# Fitting an antibody to a cupin surface of mixed chemistry

A surface that mingles charged and nonpolar side chains asks two things of a binder: cover the nonpolar patches, and supply partners for any polar groups that lose their water in the process. This site poses that problem, with glutamates and basic residues lying among valines and isoleucines, mostly on strands and loops. The target is an (S)-ureidoglycine aminohydrolase cupin domain-containing protein from Rhizobiaceae, and the binder is an antibody Fv.

Target sequence: MSLLIKFDQSKLGTPVTRKCDPEKLVEGDPTYSTWAFEDARNGEVITGIWEATPGSNHSIKGEKFEFCHLLEGVIELTEQGQEPRIFRKGDSFMMKPGYVGIWKTIETVRKIYVIVG

Starting design: VH: EVQLQESGPSLVKPSQTLSLTCSVTGDSVTSNSWSWIRKFPGNKLEYMGYIFFSGWTLYHPSLKSRISITRDTSKNQYYLQLNSVTTEDTATYYCARVKDYYWGQGTSVTVSS VL: DIVLTQSPATLSVTPGDSVSLSCRASQSVYKFLHWYQQKSHESPRLLIKYASTLASGIPSRFSGSGSGTDFTLSINSVETEDFGMYFCQQNAFSPPTFGGGTKLEIK

The predicted pose of the binder on its target:
């Protein structure tokens, strides 16, 4: 079996689609789509592609670490106690354990994600 | 069927603190995000800030040094506190639910000696 | 802050006229542009959300169009109850901001 896995967008299947939990919703009616790729370390590391339509939600990481690379779209992230920051196609960032903030999808966003924890 | 009702003084003296209450019925103050908005004489509207369901706040940059938005979950209320007011803070103050842009009736506040 | 410029400042019309109100943003707000109506002694009421989506309970004579920087609110066949102030509002980027308003008044 190959241990090298390509995140091939041209071969994405049907995503798991969800709406925002009411308790986390800030604004709008976003729809989330997840294409789960590989997990590792007995589920400690989770990877995939994720998409969100316009809207805003709370983003709370707890003990998790998340790396994101934006493939498309525009977002505004506001960490508690800090100024809002804009991220666009081609940007990469991480949210460390303890992160609390607002994820606002301004233009439909697609990302590669790696979640640890 | 949500109802928002602003209450507080209609007259505040310069340099004092303006304190307003928003009473929420038909929804829980911890289930949504809530804002304060004011309308100046001359029909200019300004978002002042808001409190998220998690309890943390985001304020308009021009107000950061003198604004506080808090809540009391047992009374299902949230509050505006604006310190060191001047006559330029004379406005109608509205509370609002963020997700559906629903506004209360507003309360008129005059800052005057 | 993103500046929203509304024009005209005042629009005088006769009931039955059709009108268009303009809102221009100082930079792109994508589709995050909303329209409110405020009648005398009332709170603002949402008319249009996300540039073109009619809010619940709003008559179909209201419509919105545009994206990016140029937005229009249209009222087809103005009724007497439509006179009042109209505001646009953006919340694409913090802080949310409002336009200066357009007064729709009877001729």

All structures and binding effects here are computed predictions, not experimental measurements.

The prefixes H: and L: mark the binder's heavy and light chains, and unprefixed residues belong to the target. Numbering runs sequentially along each chain, without an antibody numbering scheme. Each mutant is made from the running best, initially the starting design, and its substitutions are kept only if it is predicted to do better.

## 1. L:Tyr50

If we change L:tyrosine 50 to phenylalanine, should we expect the binder to improve?

Result: No, expect no meaningful change. In CDR-L2, L:Tyr50 hydrogen-bonds to Glu27. Phenylalanine lacks the hydroxyl and instead rests against Glu27 and Gly28. Either this contact compensates or the bond contributes little.

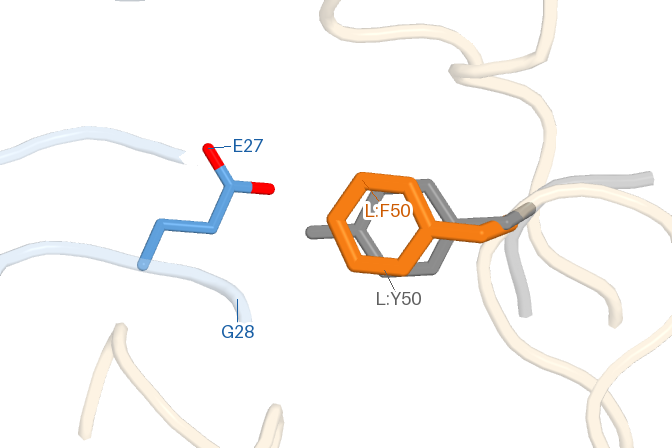
L:Tyrosine 50 to phenylalanine beside Glu27 and Gly28, with the old side chain gray, the new one orange and target residues blue. Here and below, any dashes link polar atoms that lie close in one sampled model; the discussion ignores those that don't recur across predictions.

## 2. H:Ser54, H:Val98 and H:Lys99

Is association predicted to be disrupted by changing H:serine 54 to leucine, H:valine 98 to arginine and H:lysine 99 to arginine?

Result: Yes, severe disruption is predicted. Originally H:Ser54 in CDR-H2 only grazes His58, and the two CDR-H3 residues graze Val26. The mutant has no reliable docked structure. Arginine might seem to suit nearby Glu27, but two such long side chains may crowd this loop.

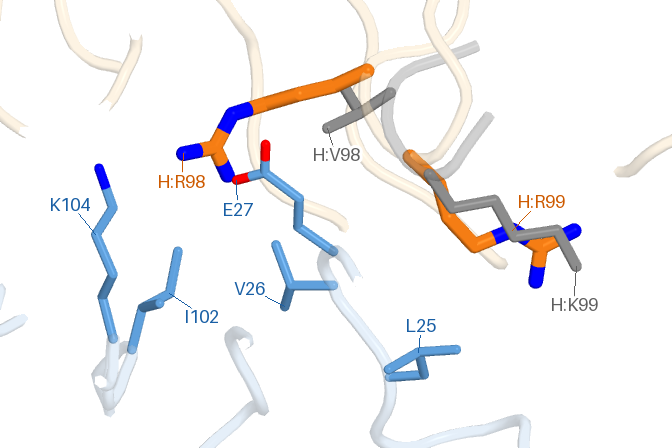
H:Valine 98 and H:lysine 99 to arginine, near Leu25, Val26 and Glu27.

## 3. H:Phe53, H:Val98 and L:Tyr30

Does changing H:phenylalanine 53 to histidine, H:valine 98 to isoleucine and L:tyrosine 30 to arginine give better predicted affinity than the running best has?

Result: No, far poorer predicted affinity. Beforehand, H:Phe53 lies against Glu23, Lys24 and His58, H:Val98 skims Val26, and L:Tyr30 in CDR-L1 covers Val74, Ile106 and Glu107. The mutant's placement is uncertain. Replacing that tyrosine with a positive charge near Arg88 is one plausible cause.

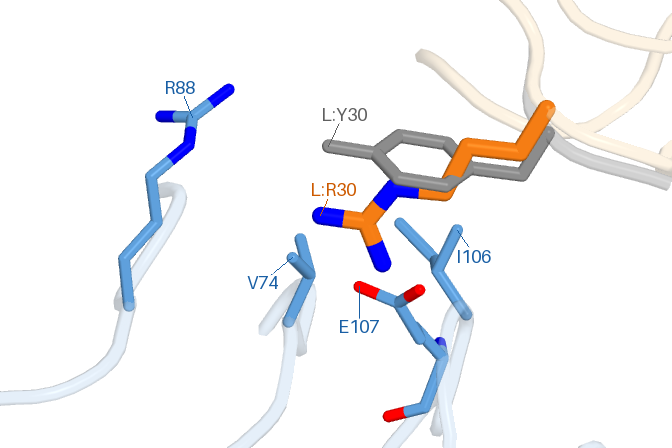
L:Tyrosine 30 to arginine, overlaid on the earlier pose near Val74, Arg88, Ile106 and Glu107.

## 4. H:Phe53 and L:Phe32

Can one change H:phenylalanine 53 to serine and L:phenylalanine 32 to methionine without expecting to lose binding?

Result: Yes, predicted binding improves, and this mutant becomes the running best. H:Ser53 trades the ring's contacts with Glu23, Lys24 and His58 for a hydrogen bond to His58. In CDR-L1, L:Met32 keeps the contact with Ile106 but gives up Pro54.

Elsewhere, H:Val98 settles against Glu27, H:Trp56 leaves Thr78 and Glu79, and L:Tyr50 loses its bond to Glu27. A small hydroxyl may suit this polar spot better than a ring, though neither substitution can be credited alone.

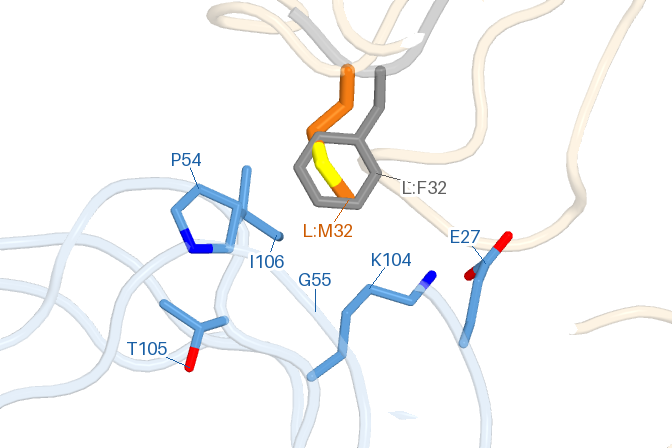
L:Phenylalanine 32 to methionine near Pro54, Lys104 and Ile106.

## 5. H:Trp56

How does changing H:tryptophan 56 to phenylalanine affect predicted affinity?

Result: Predicted affinity decreases sharply. This CDR-H2 tryptophan spreads over Gln80, Gly101 and Ile102, and with phenylalanine no dependable complex emerges. Glycine's lack of a side chain lets a broad ring lie close to the strand, and the smaller ring probably covers too little of it.

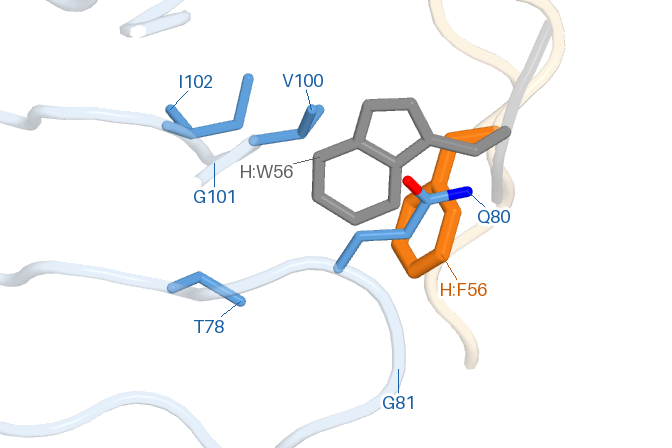
H:Tryptophan 56 to phenylalanine, overlaid on the earlier pose near Gln80, Gly101 and Ile102.

## 6. H:Ser33 and H:Trp56

Would one expect weaker predicted binding after changing H:serine 33 to aspartate and H:tryptophan 56 to phenylalanine?

Result: Yes, much weaker binding is predicted. H:Ser33 in CDR-H1 only brushes Val26, and the mutant again docks unreliably. Losing the tryptophan is enough to explain this, so all we learn of the aspartate is that it offers no rescue.

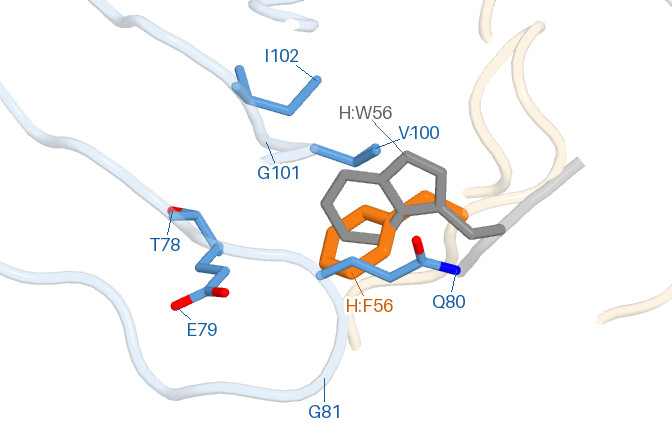
H:Tryptophan 56 to phenylalanine, superimposed on the earlier pose beside Thr78, Gln80, Gly101 and Ile102.

## 7. H:Tyr101 and L:Tyr30

If we change H:tyrosine 101 to arginine and L:tyrosine 30 to isoleucine, should we expect an improvement?

Result: No, expect a steep decline. H:Tyr101 in CDR-H3 leans on Glu27 and hydrogen-bonds to it. L:Tyr30 covers Val74, Ile106 and Glu107 and, in the running best, also bonds to Arg88. The mutant's contacts are uncertain, but isoleucine offers neither a flat ring nor a hydroxyl, and arginine's potential to pair with Glu27 does not save it.

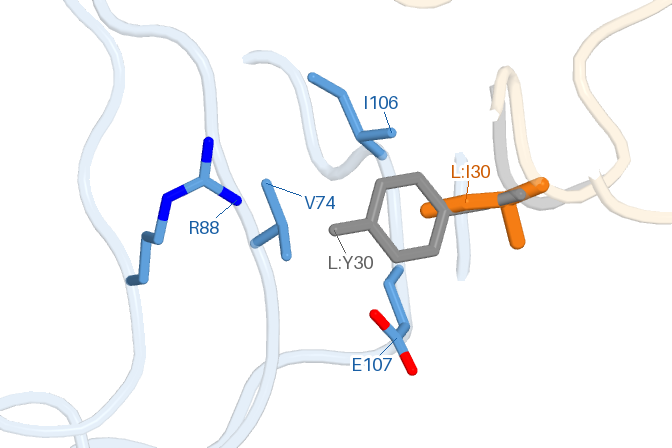
L:Tyrosine 30 to isoleucine near Val74, Arg88, Ile106 and Glu107.

## 8. H:Ser53, L:Tyr50 and L:Phe93

Is association predicted to suffer on changing H:serine 53 to glutamate, L:tyrosine 50 to leucine and L:phenylalanine 93 to tryptophan?

Result: Yes, predicted association suffers badly. In the running best, H:Ser53 bonds to His58, L:Tyr50 lightly touches Gly28, Pro54 and Gly55, and L:Phe93 in CDR-L3 sits against Ile86 and Ile106. No trustworthy arrangement is found for the mutant. Glutamate could be repelled by Glu23, or tryptophan could be too large for the isoleucine patch.

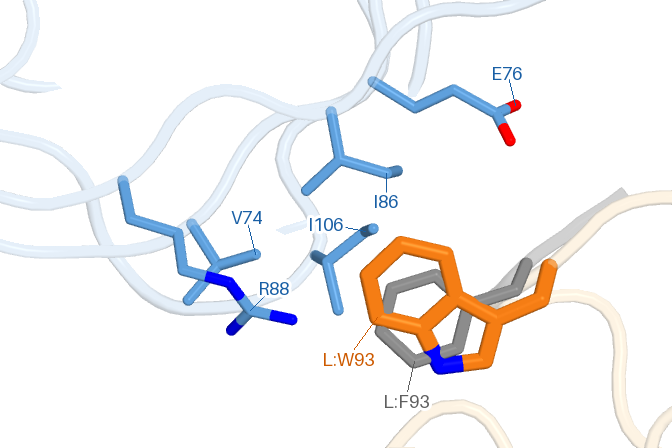
L:Phenylalanine 93 to tryptophan, overlaid on the earlier pose near Ile86 and Ile106.

## 9. H:Tyr101 and L:Asn91

Does changing H:tyrosine 101 to valine and L:asparagine 91 to threonine give better predicted affinity?

Result: No, much poorer predicted affinity. Both original residues hydrogen-bond to Glu27, and L:Asn91 in CDR-L3 also makes a backbone bond with Lys104. The mutant cannot be placed with confidence. Valine has no side-chain donor and threonine has a shorter reach, so the carboxylate may be left short of partners.

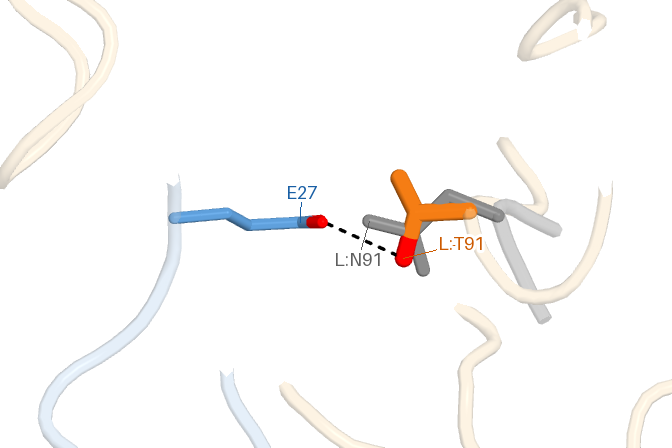
L:Asparagine 91 to threonine beside Glu27.

## 10. H:Val98, L:Met32 and L:Ser94

Can one change H:valine 98 to isoleucine, L:methionine 32 to phenylalanine and L:serine 94 to threonine without expecting to lose binding?

Result: No, predicted binding drops greatly. H:Ile98 loses valine's contact with Glu27 and merely skims Val26, while H:Tyr101 stops leaning on Glu27. L:Phe32 keeps Ile106 and regains Pro54. In CDR-L3, L:Thr94 preserves serine's hydrogen bonds to Glu76 and adds contact with Pro84. A looser fit around Glu27 may contribute, but the contacts hardly explain so large a loss.

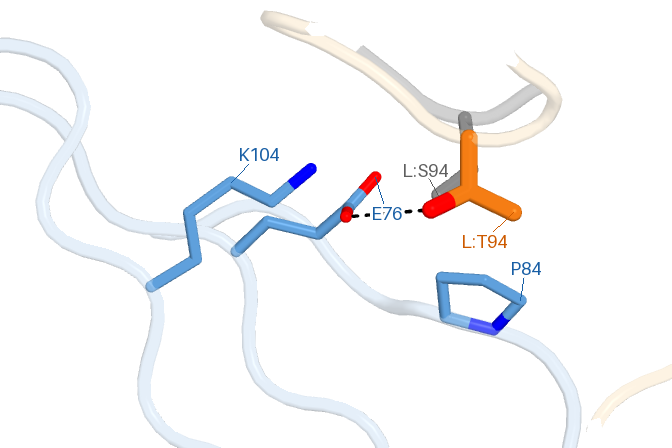
L:Serine 94 to threonine near Glu76, Pro84 and Lys104.

## 11. L:Ser94

What is the predicted effect on affinity of changing L:serine 94 to alanine?

Result: Predicted affinity decreases greatly. Serine holds Glu76 through both its backbone and its side chain. Alanine loses these hydrogen bonds and makes only glancing contact with Glu76 and Pro84, while H:Tyr101 eases away from Glu27. The hydroxyl probably both satisfies the carboxylate and positions the backbone beside it.

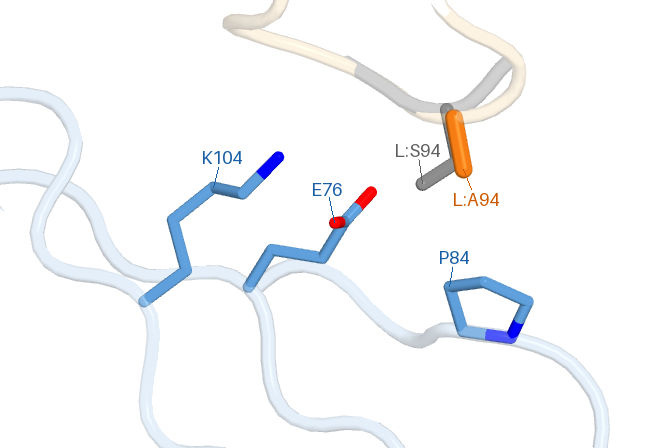
L:Serine 94 to alanine near Glu76, Pro84 and Lys104.

## 12. H:Ser53 and L:Met32

Would one expect weaker predicted binding after changing H:serine 53 to threonine and L:methionine 32 to serine?

Result: Yes, far weaker binding is predicted. H:Ser53 bonds to His58 and L:Met32 rests on Ile106, whereas the mutant finds no convincing position. Threonine retains a hydroxyl, but its extra methyl could misalign it. Serine is also probably too short and polar to cover Ile106.

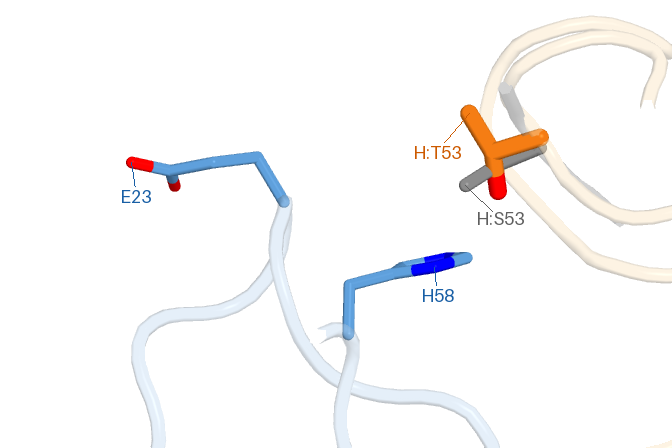
H:Serine 53 to threonine, overlaid on the earlier pose near Glu23 and His58.

## 13. H:Ser54

If we change H:serine 54 to methionine, should we expect the binder to improve?

Result: Yes, improvement is expected, and this mutant becomes the running best. Serine only grazes His58, but methionine reaches Ile60 and Val100. H:Trp56 regains Thr78 and L:Tyr50 recovers its bond to Glu27, while H:Phe52 loses contact with His58.

The long, flexible side chain appears to cover nonpolar surface that serine cannot reach. Leucine at this position came with two arginines in mutant 2, so its own effect is unknown.

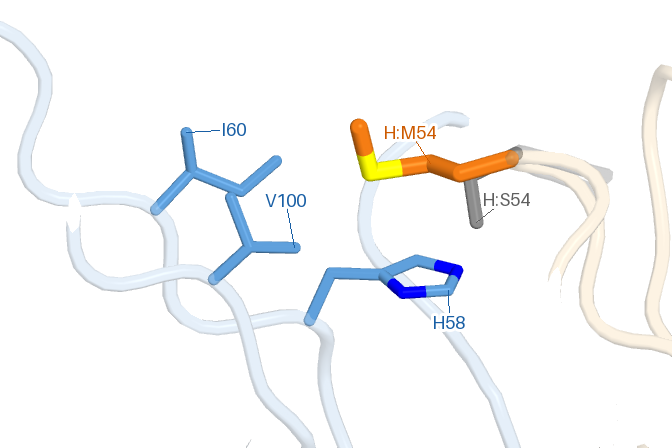
H:Serine 54 to methionine near His58, Ile60 and Val100.

## 14. H:Lys99 and L:Tyr30

Is association predicted to be disrupted by changing H:lysine 99 to phenylalanine and L:tyrosine 30 to leucine?

Result: Yes, major disruption is predicted. In the running best, H:Lys99 lies along Leu25 and forms backbone-to-backbone hydrogen bonds with Val26 and Gly28. The mutant's docking is unreliable. A rigid ring could disturb that close pairing, and leucine cannot reproduce the bond from L:Tyr30 to Arg88 or, probably, its broad cover of Val74 and Ile106.

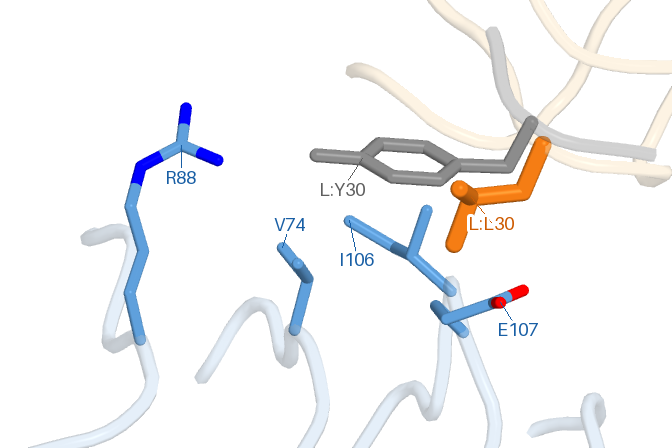
L:Tyrosine 30 to leucine, overlaid on the earlier pose near Val74, Arg88, Ile106 and Glu107.

## 15. H:Phe52, H:Ser53 and L:Tyr50

Does changing H:phenylalanine 52 to tryptophan, H:serine 53 to aspartate and L:tyrosine 50 to phenylalanine give better predicted affinity?

Result: No, far poorer predicted affinity. Beforehand, H:Phe52 in CDR-H2 fits against Val26 and Ile102, H:Ser53 bonds to His58, and L:Tyr50 bonds to Glu27 while touching Pro54. The new contacts cannot be established. Since the light-chain substitution is neutral in mutant 1, suspicion falls on tryptophan's bulk or aspartate's charge near Glu23.

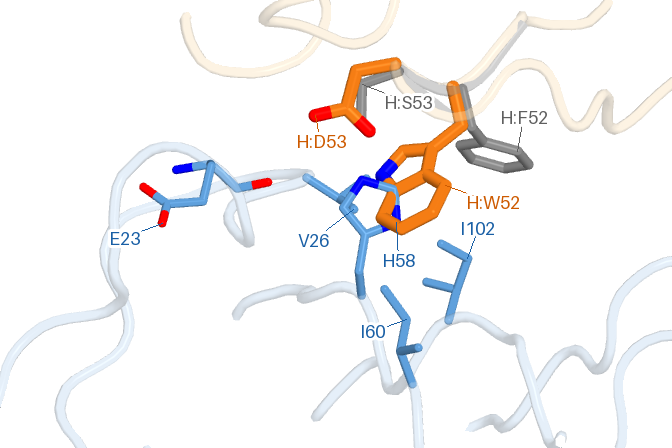
H:Phenylalanine 52 to tryptophan and H:serine 53 to aspartate, overlaid on the earlier pose near Glu23, Val26, His58 and Ile102.

## 16. H:Leu58 and L:Phe93

Can one change H:leucine 58 to histidine and L:phenylalanine 93 to leucine without expecting to lose binding?

Result: No, predicted binding falls steeply. H:Leu58 in CDR-H2 meets Thr78, and L:Phe93 spans Ile86 and Ile106. The mutant yields no credible complex. One substitution adds polarity and the other shrinks a nonpolar side chain, so either could weaken hydrophobic contact.

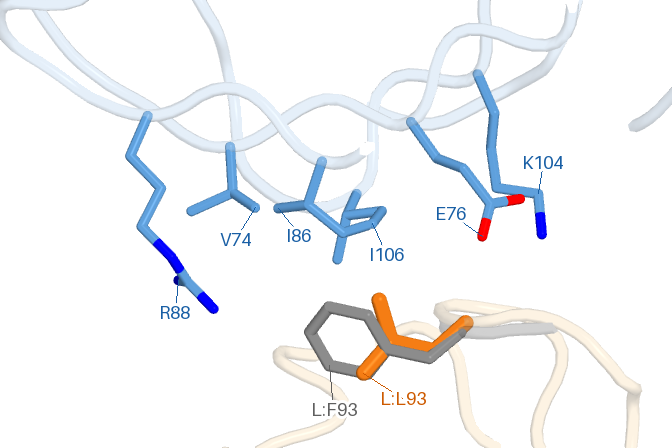
L:Phenylalanine 93 to leucine, overlaid on the earlier pose near Ile86 and Ile106.

## 17. H:Asn32, L:Lys31 and L:Pro96

How is predicted affinity affected by changing H:asparagine 32 to aspartate, L:lysine 31 to serine and L:proline 96 to alanine?

Result: Predicted affinity increases, and this mutant becomes the running best. These positions, in CDR-H1, CDR-L1 and CDR-L3 respectively, make no persistent contact with the target before or after. H:Trp56 gains contact with Val100. Altered loop shape or charge may be responsible, but the contacts do not settle it.

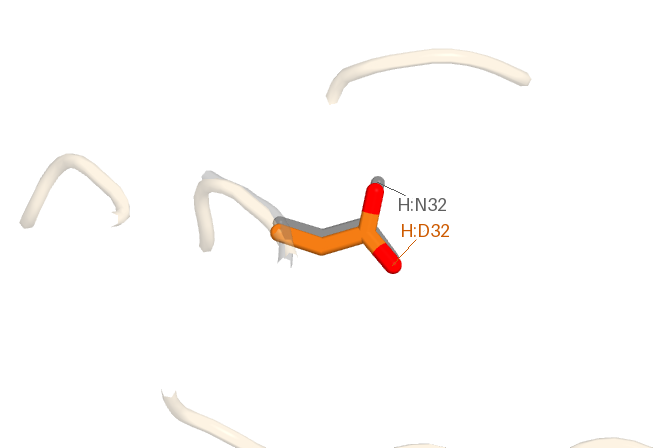
H:Asparagine 32 to aspartate, with no target residue near enough to draw.

## 18. H:Tyr101

Would one expect weaker predicted binding after changing H:tyrosine 101 to leucine?

Result: No, comparable binding is predicted, and tyrosine stays. Leucine gives up the hydrogen bond and close contact with Glu27, which it only brushes. That bond therefore seems dispensable here, hinting that the accompanying substitutions contribute to the losses in mutants 7 and 9.

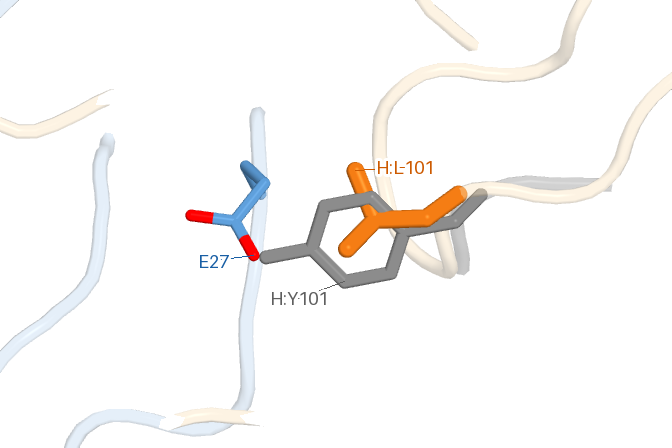
H:Tyrosine 101 to leucine beside Glu27.

## The final design

The overall best is mutant 17, which also carries the substitutions of mutants 4 and 13. It is predicted to bind far better than the starting design, and its interface is modelled with confidence.

Final design: VH: EVQLQESGPSLVKPSQTLSLTCSVTGDSVTSDSWSWIRKFPGNKLEYMGYIFSMGWTLYHPSLKSRISITRDTSKNQYYLQLNSVTTEDTATYYCARVKDYYWGQGTSVTVSS VL: DIVLTQSPATLSVTPGDSVSLSCRASQSVYSMLHWYQQKSHESPRLLIKYASTLASGIPSRFSGSGSGTDFTLSINSVETEDFGMYFCQQNAFSPATFGGGTKLEIK

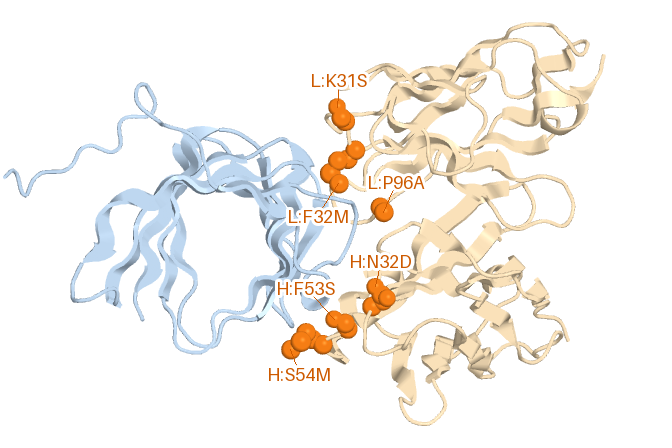
The final complex, with the target pale blue, the binder pale orange and side chains that differ from the start as orange spheres.

## What this target wants from a binder

The clearest evidence comes from single substitutions. The predictions favor a broad tryptophan at H:56 over Gly101 and Ile102, a long nonpolar methionine at H:54 reaching Ile60, and a serine at L:94 to hydrogen-bond with Glu76. They argue against shrinking that ring or removing that hydroxyl.

With less certainty, because the substitutions come in groups, they favor a small hydroxyl at H:53 for His58 and methionine at L:32 against Ile106. They also favor keeping H:Phe52 against Val26 and Ile102, H:Leu58 against Thr78, L:Phe93 against Ile86 and Ile106, and L:Tyr30 over Val74 with its hydroxyl at Arg88. H:Val98 and H:Lys99 follow the loop from Leu25 to Gly28. The backbone bond from L:Asn91 to Lys104 and the framework salt bridge from H:Lys64 to Glu83 persist, though their worth is not tested separately.

Around Glu27, either L:Tyr50 or H:Tyr101 can give up its hydrogen bond at little predicted cost in the design where each is tested alone. Residues outside the contact surface can also matter, as H:Asp32, L:Ser31 and L:Ala96 together suggest. The predictions disfavor combinations that enlarge H:98, put an acid at H:53, or replace L:Tyr30 or L:Phe93.